Scientist: The target is a SnoaL-like domain-containing protein from Lentilactobacillus: MSEKEQTINQYFQLSDQASKSQAALHSIIELFADDAEIFGATGETCAGTKAITNFFTDFFNRNVKLKHLCHVFMADNHYKAEWAVSGQKKTGDLFALHGYDTYEFDSTNHIKYLKVTIAN

The starting nanobody, numbered sequentially along its chain, is: QVQLQESGGGLVQPGGSLRLSCTASESKFIIDTMGWYRQISGKERELVARINMLSGEPDYSDSVKGRFTITRDNTKNTVYLQMNSLKRGDTAVYYCNAILSKRGKTLDIWGQGTQVTVSS

Colleague: Every structure and every effect on binding here is computed rather than measured.

Scientist: Does K28I+R103K leave the binder's predicted affinity intact?

Colleague: No, it drops sharply, and the model finds no reliable pose. In the parent, K28 in CDR1 rests against target D34. R103 in CDR3 forms a salt bridge with D34 and hydrogen bonds to target H110 and the backbone of E30 and F32. Lysine keeps the charge but lacks arginine's branched array of donors, though either edit could be responsible.

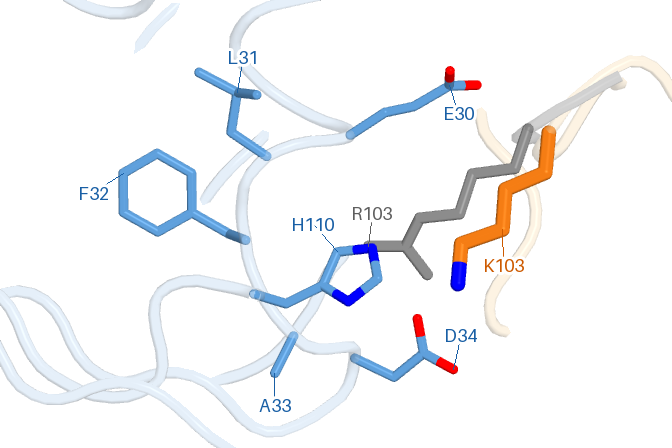
R103K near target E30, F32, D34 and H110, with the old side chain gray, the new one orange and target residues blue. Only one of the repeated predictions is pictured each time, with dashes for its possible hydrogen bonds; the text counts only contacts that most of the models share.

Scientist: Does the I30L+R103S design gain or lose affinity?

Colleague: It loses a great deal of predicted affinity, with no dependable placement. I30 in CDR1 normally packs against H26 and I29 on a target helix. Leucine branches differently, while serine lacks R103's charge and reach. Their effects can't be separated.

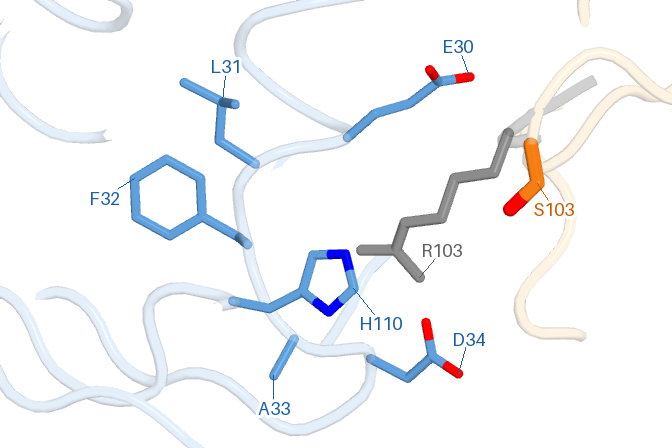
R103S, laid onto the parent's pose, near target E30, D34 and H110.

Scientist: Would S101Y+R103N be worth keeping?

Colleague: No, modelled binding declines steeply, and the pose is uncertain. The parent's S101, in CDR3, hydrogen bonds to target H26. Tyrosine may crowd that spot, and the short, neutral asparagine cannot replace R103's salt bridge.

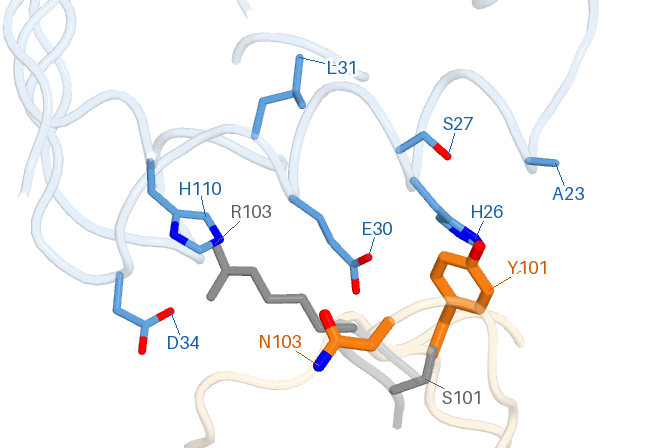
S101Y+R103N near target H26, E30, D34 and H110.

Scientist: Is S27N+K28L worse at binding than the parent?

Colleague: No, they're predicted to be comparable, so the parent stays. Leucine rests against target D34 as lysine did, suggesting that position 28 needs no positive charge. Position 27 loses a faint touch on target T49. Binder L54 gains packing with target Q22, while binder E26 and K102 lose theirs with target K50 and E30, respectively.

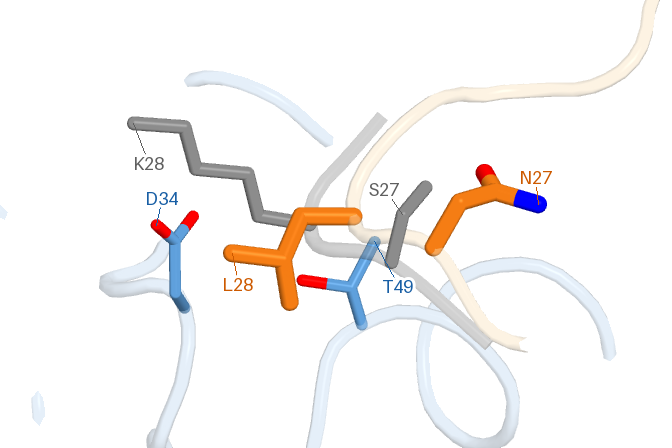
S27N+K28L near target D34 and T49.

Scientist: Compared with the parent, does I30N+S101R improve binding?

Colleague: No, predicted binding falls heavily, and no trustworthy pose emerges. Asparagine puts a polar amide where isoleucine covered target H26 and I29. Arginine replaces a small hydrogen-bonding partner of H26 with a long, charged one. Either could matter.

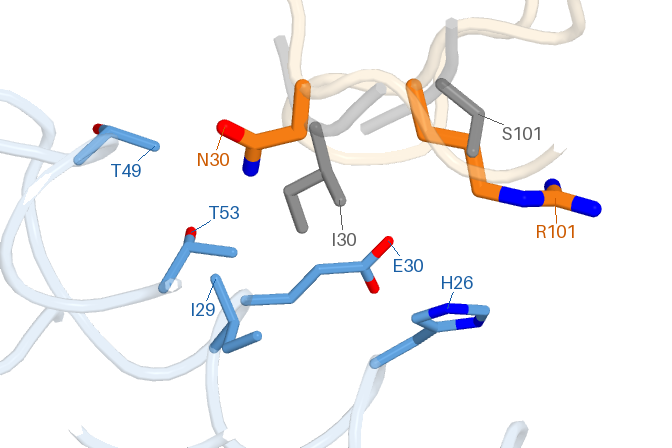
I30N+S101R near target H26, I29 and E30.

Scientist: Tell me whether L54V leaves binding better or worse.

Colleague: Much worse in the prediction, with no settled pose. L54 in CDR2 makes a backbone hydrogen bond to target N61, which valine could in principle keep, so that contact doesn't explain the loss. Leucine's particular length and shape may suit the neighboring target surface.

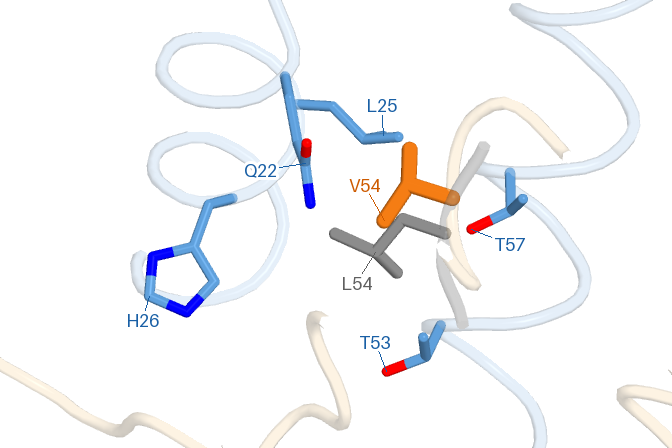
L54V near target Q22, L25 and H26.

Scientist: Does affinity survive D32N+L54S?

Colleague: No, computed affinity plunges, and the binder has no clear placement. D32 in CDR1 hydrogen bonds to target H26 in the parent. Asparagine keeps its shape without its charge, while serine strips away leucine's hydrophobic bulk. Given L54V, the edit at 54 might be enough.

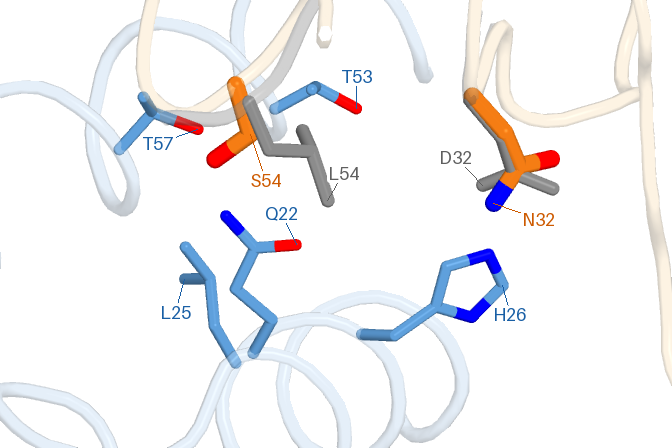
D32N+L54S, laid onto the parent's pose, near target Q22, L25 and H26.

Scientist: Is affinity gained or lost with S27K+I30P?

Colleague: Lost, by a wide predicted margin, and the pose is unreliable. Binder S27 only grazes target T49, whereas I30 packs against the helix. Proline removes a backbone NH and constrains the loop, making it the likelier cause, though it isn't isolated.

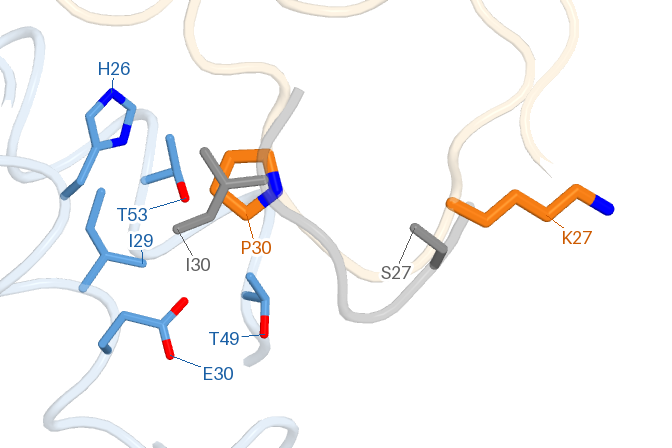
S27K+I30P near target H26, I29 and T49.

Scientist: If I30S were adopted, would it help binding?

Colleague: No, expected binding declines drastically, with no convincing pose. This time the edit stands alone. Serine is small and polar, so I infer that target H26 and I29 favor a substantial hydrophobic partner here.

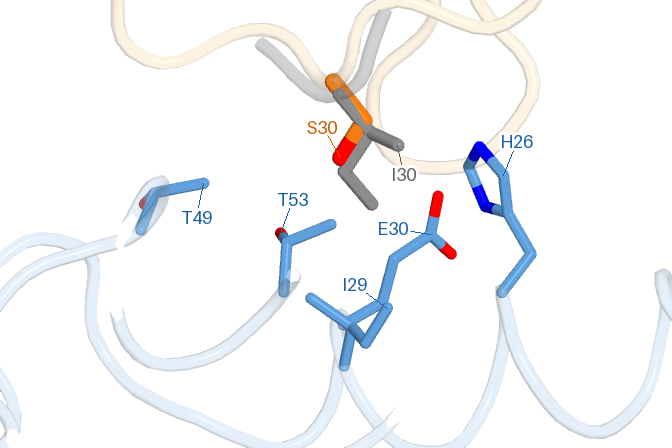
I30S, laid onto the parent's pose, near target H26, I29 and E30.

Scientist: Does S27N+D32Y bind worse than the parent?

Colleague: Yes, far worse as modelled, and its position on the target is unresolved. S27N was tolerated alongside K28L, so suspicion falls on D32Y, which swaps a compact, charged partner of target H26 for a bulky ring.

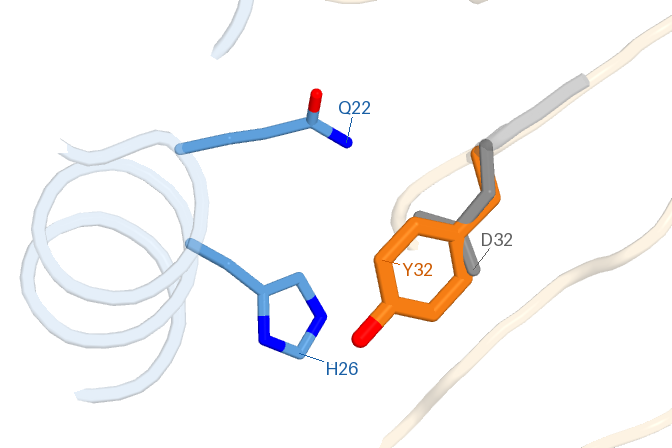
D32Y near target Q22 and H26.

Scientist: Is binding improved in the N52D design?

Colleague: Yes, predicted binding improves, and this becomes the parent. Position 52, in CDR2, only brushes target Q22 before and after. The gains appear elsewhere: binder L54 packs against target H26, and framework R72 hydrogen bonds to target N61. Aspartate may act indirectly by adjusting how the loop sits.

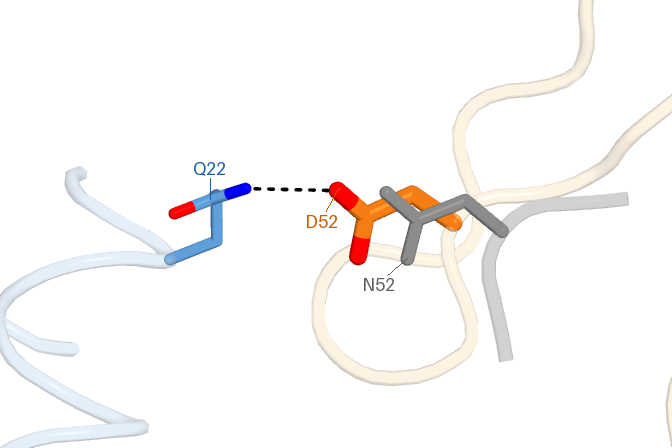
N52D near target Q22.

Scientist: Is binding better or worse with R103T?

Colleague: Far worse, the model predicts, with no credible pose. Threonine is too short and uncharged to bridge target D34, H110 and the backbone at E30 and F32. This single edit shows that losing the arginine can be enough to undo the modelled interface.

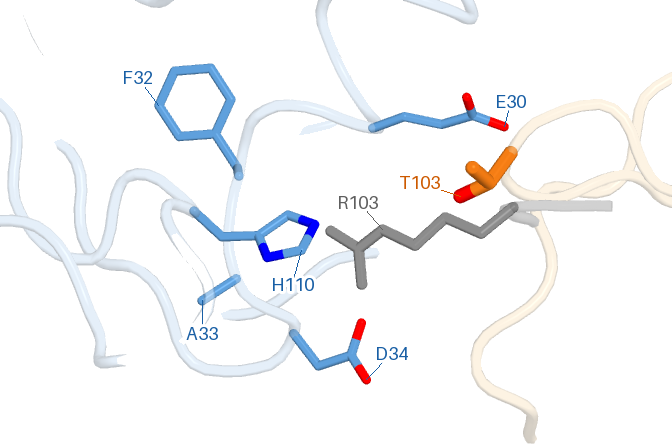
R103T near target E30, F32, D34 and H110.

Scientist: Does L54N+R103Q preserve affinity?

Colleague: No, predicted affinity collapses, along with confidence in the pose. In this parent, L54 packs against target L25 and H26, where a polar asparagine probably fits poorly. Glutamine can donate hydrogen bonds but cannot form R103's salt bridge with target D34. Both positions are already sensitive individually.

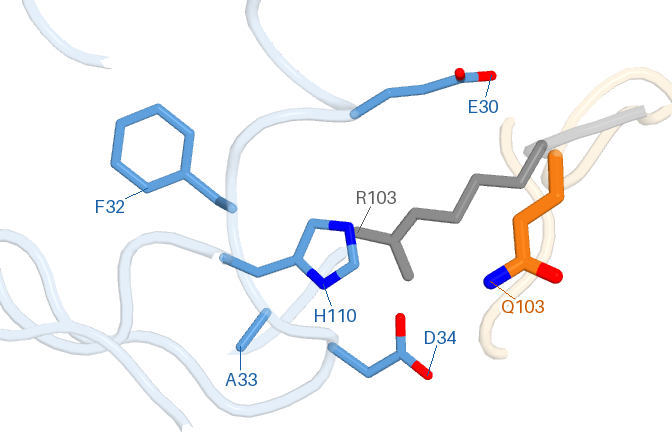
R103Q, laid onto the parent's pose, near target E30, D34 and H110.

Scientist: Does R103F gain or lose affinity against the parent?

Colleague: It loses heavily in the prediction and has no well-defined pose. Phenylalanine might pack against target H110, but its ring offers neither charge nor hydrogen-bond donors to D34 and the backbone oxygens. Bulk alone seems insufficient.

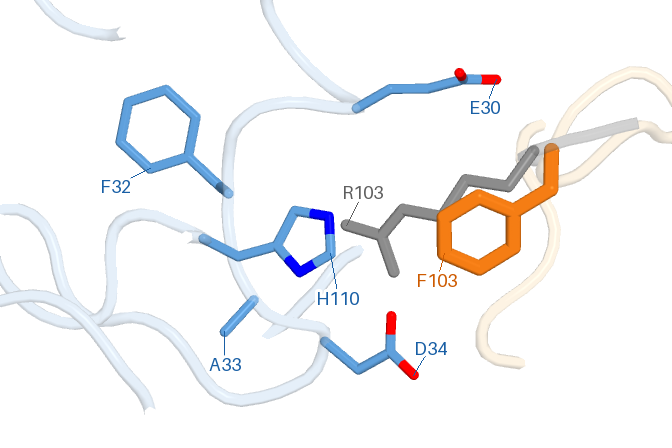
R103F, laid onto the parent's pose, near target F32, D34 and H110.

Scientist: Is S55G+K102R worth adopting?

Colleague: Yes, modelled binding improves, and both edits join the parent. In CDR3, R102 retains lysine's salt bridge to target D34 and hydrogen bond to T49. It adds a salt bridge to E30 and hydrogen bonds to the backbone of I29 and F32, as suits arginine's broad, donor-rich tip.

In CDR2, S55 only skimmed target Q22 and N61, while the more flexible G55 makes a backbone hydrogen bond to Q22. Binder I30 also gains packing with target E30, and binder L54 with target Q22. Neither edit can take sole credit.

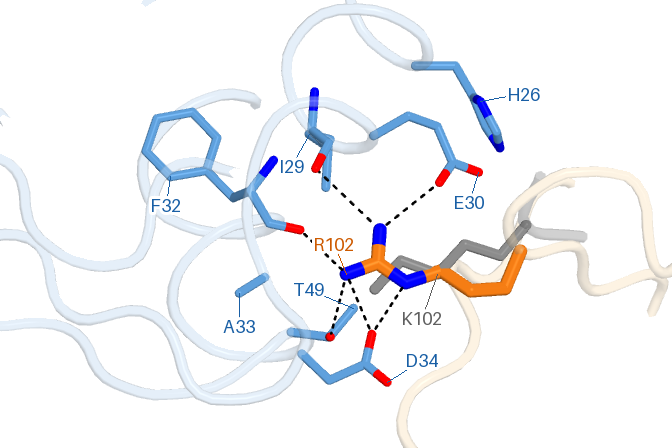
K102R near target I29, E30, F32, D34 and T49.

Scientist: Is K28N+D52N a worse binder than that parent?

Colleague: No, it's predicted to be better, and becomes the new parent. Binder N28 still rests against target D34, although lysine's backbone hydrogen bond to T49 is gone. Position 52 returns to asparagine and now packs against target Q22. These contacts don't clearly explain the gain, but aspartate at 52 is evidently dispensable in this setting.

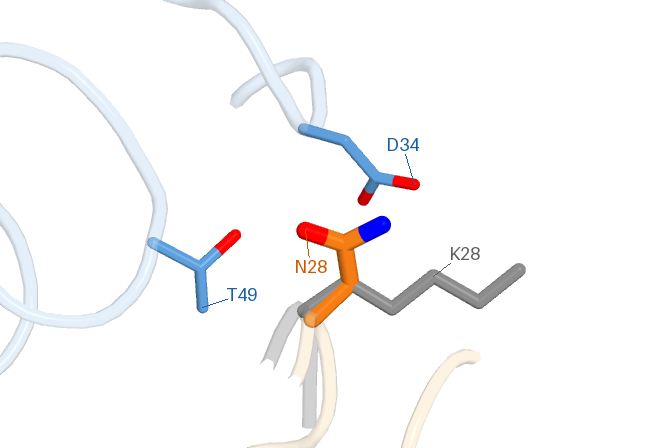
K28N near target D34 and T49.

Scientist: Relative to the parent, does S101R improve binding?

Colleague: No, predicted binding is on a par, so serine stays. Arginine only grazes target H26 and E30. Binder positions 101 and 32 both lose their hydrogen bonds to H26, and R102 loses its bond to the target's I29 backbone, so these seem expendable here. That points toward I30N in the earlier pair, although the parent has since changed.

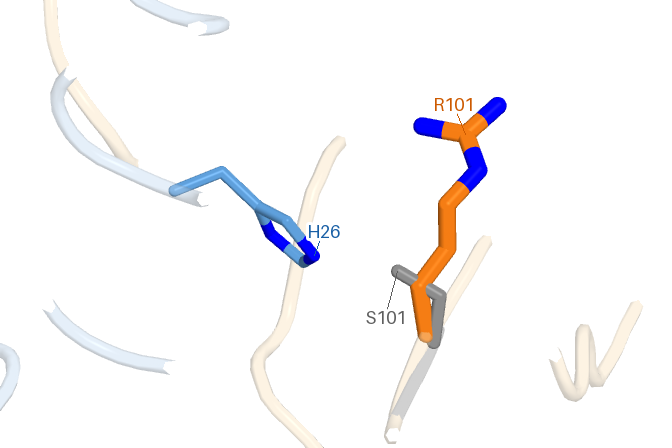
S101R near target H26.

Scientist: Does F29L leave binding better or worse?

Colleague: Neither; computed binding looks about equal, and the parent stands. F29 in CDR1 has only a glancing contact with target T49, and leucine has no persistent one. Binder R103 gains a salt bridge with target E30 while binder I30 stops packing against it, possibly an even trade.

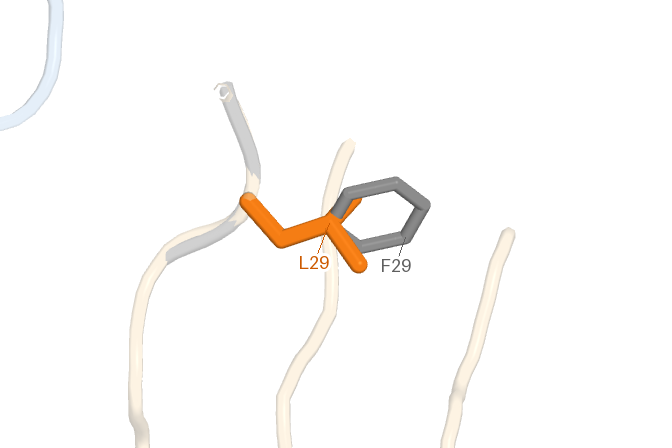
F29L, with no target residue close enough to be drawn.

Scientist: Does affinity hold up with F29Y+L54Y?

Colleague: No, predicted affinity drops sharply, so neither edit is kept. Y29 still grazes target T49. Y54 retains the packing with target Q22, L25 and H26 and the backbone bond to N61, and adds a hydrogen bond to H26. Binder R103 loses its hydrogen bond to the target's E30 backbone. The larger side chains may shift the fit, but the contacts don't account for so large a loss.

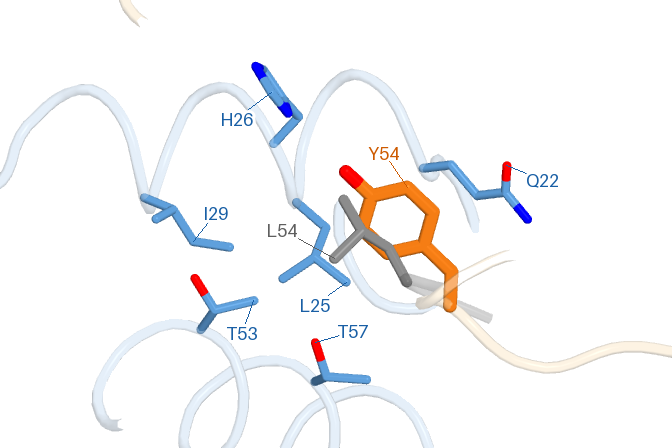
L54Y near target Q22, L25 and H26.

Scientist: Which design is best overall?

Colleague: The one carrying K28N+S55G+K102R, with asparagine restored at 52. It has a confidently modelled interface and far better predicted binding than the start: QVQLQESGGGLVQPGGSLRLSCTASESNFIIDTMGWYRQISGKERELVARINMLGGEPDYSDSVKGRFTITRDNTKNTVYLQMNSLKRGDTAVYYCNAILSRRGKTLDIWGQGTQVTVSS

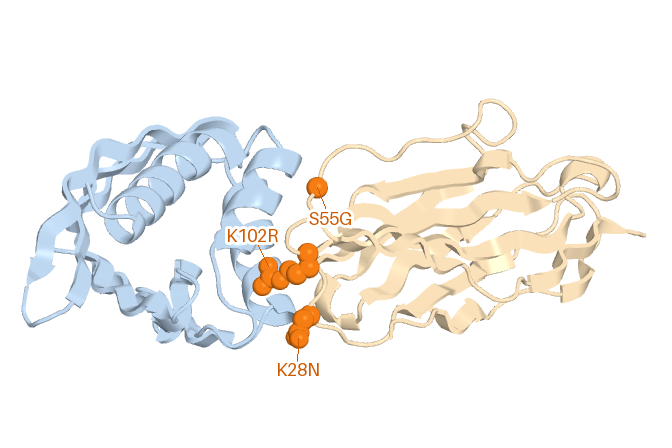
The final complex, with the target pale blue, the binder pale orange and side chains that differ from the start as orange spheres.

Scientist: What does this target want from a binder?

Colleague: The predictions favor arginines at binder positions 102 and 103, offering charge and hydrogen-bond donors to target E30, D34 and the nearby backbone, with R103 also reaching H110. They favor hydrophobic packing from I30 against target H26, I29 and E30, and from L54 against target Q22, L25 and H26.

Around that core, binder N52 and G55 meet target Q22, binder E26 pairs with target K50, and framework R72 bonds to target N61. Binder positions 27, 28, 29 and 101 tolerate some change.

The predictions argue against replacing R103, making position 30 small and polar, or even trimming L54 to valine. Keeping D32 is prudent, though its replacements came only in pairs.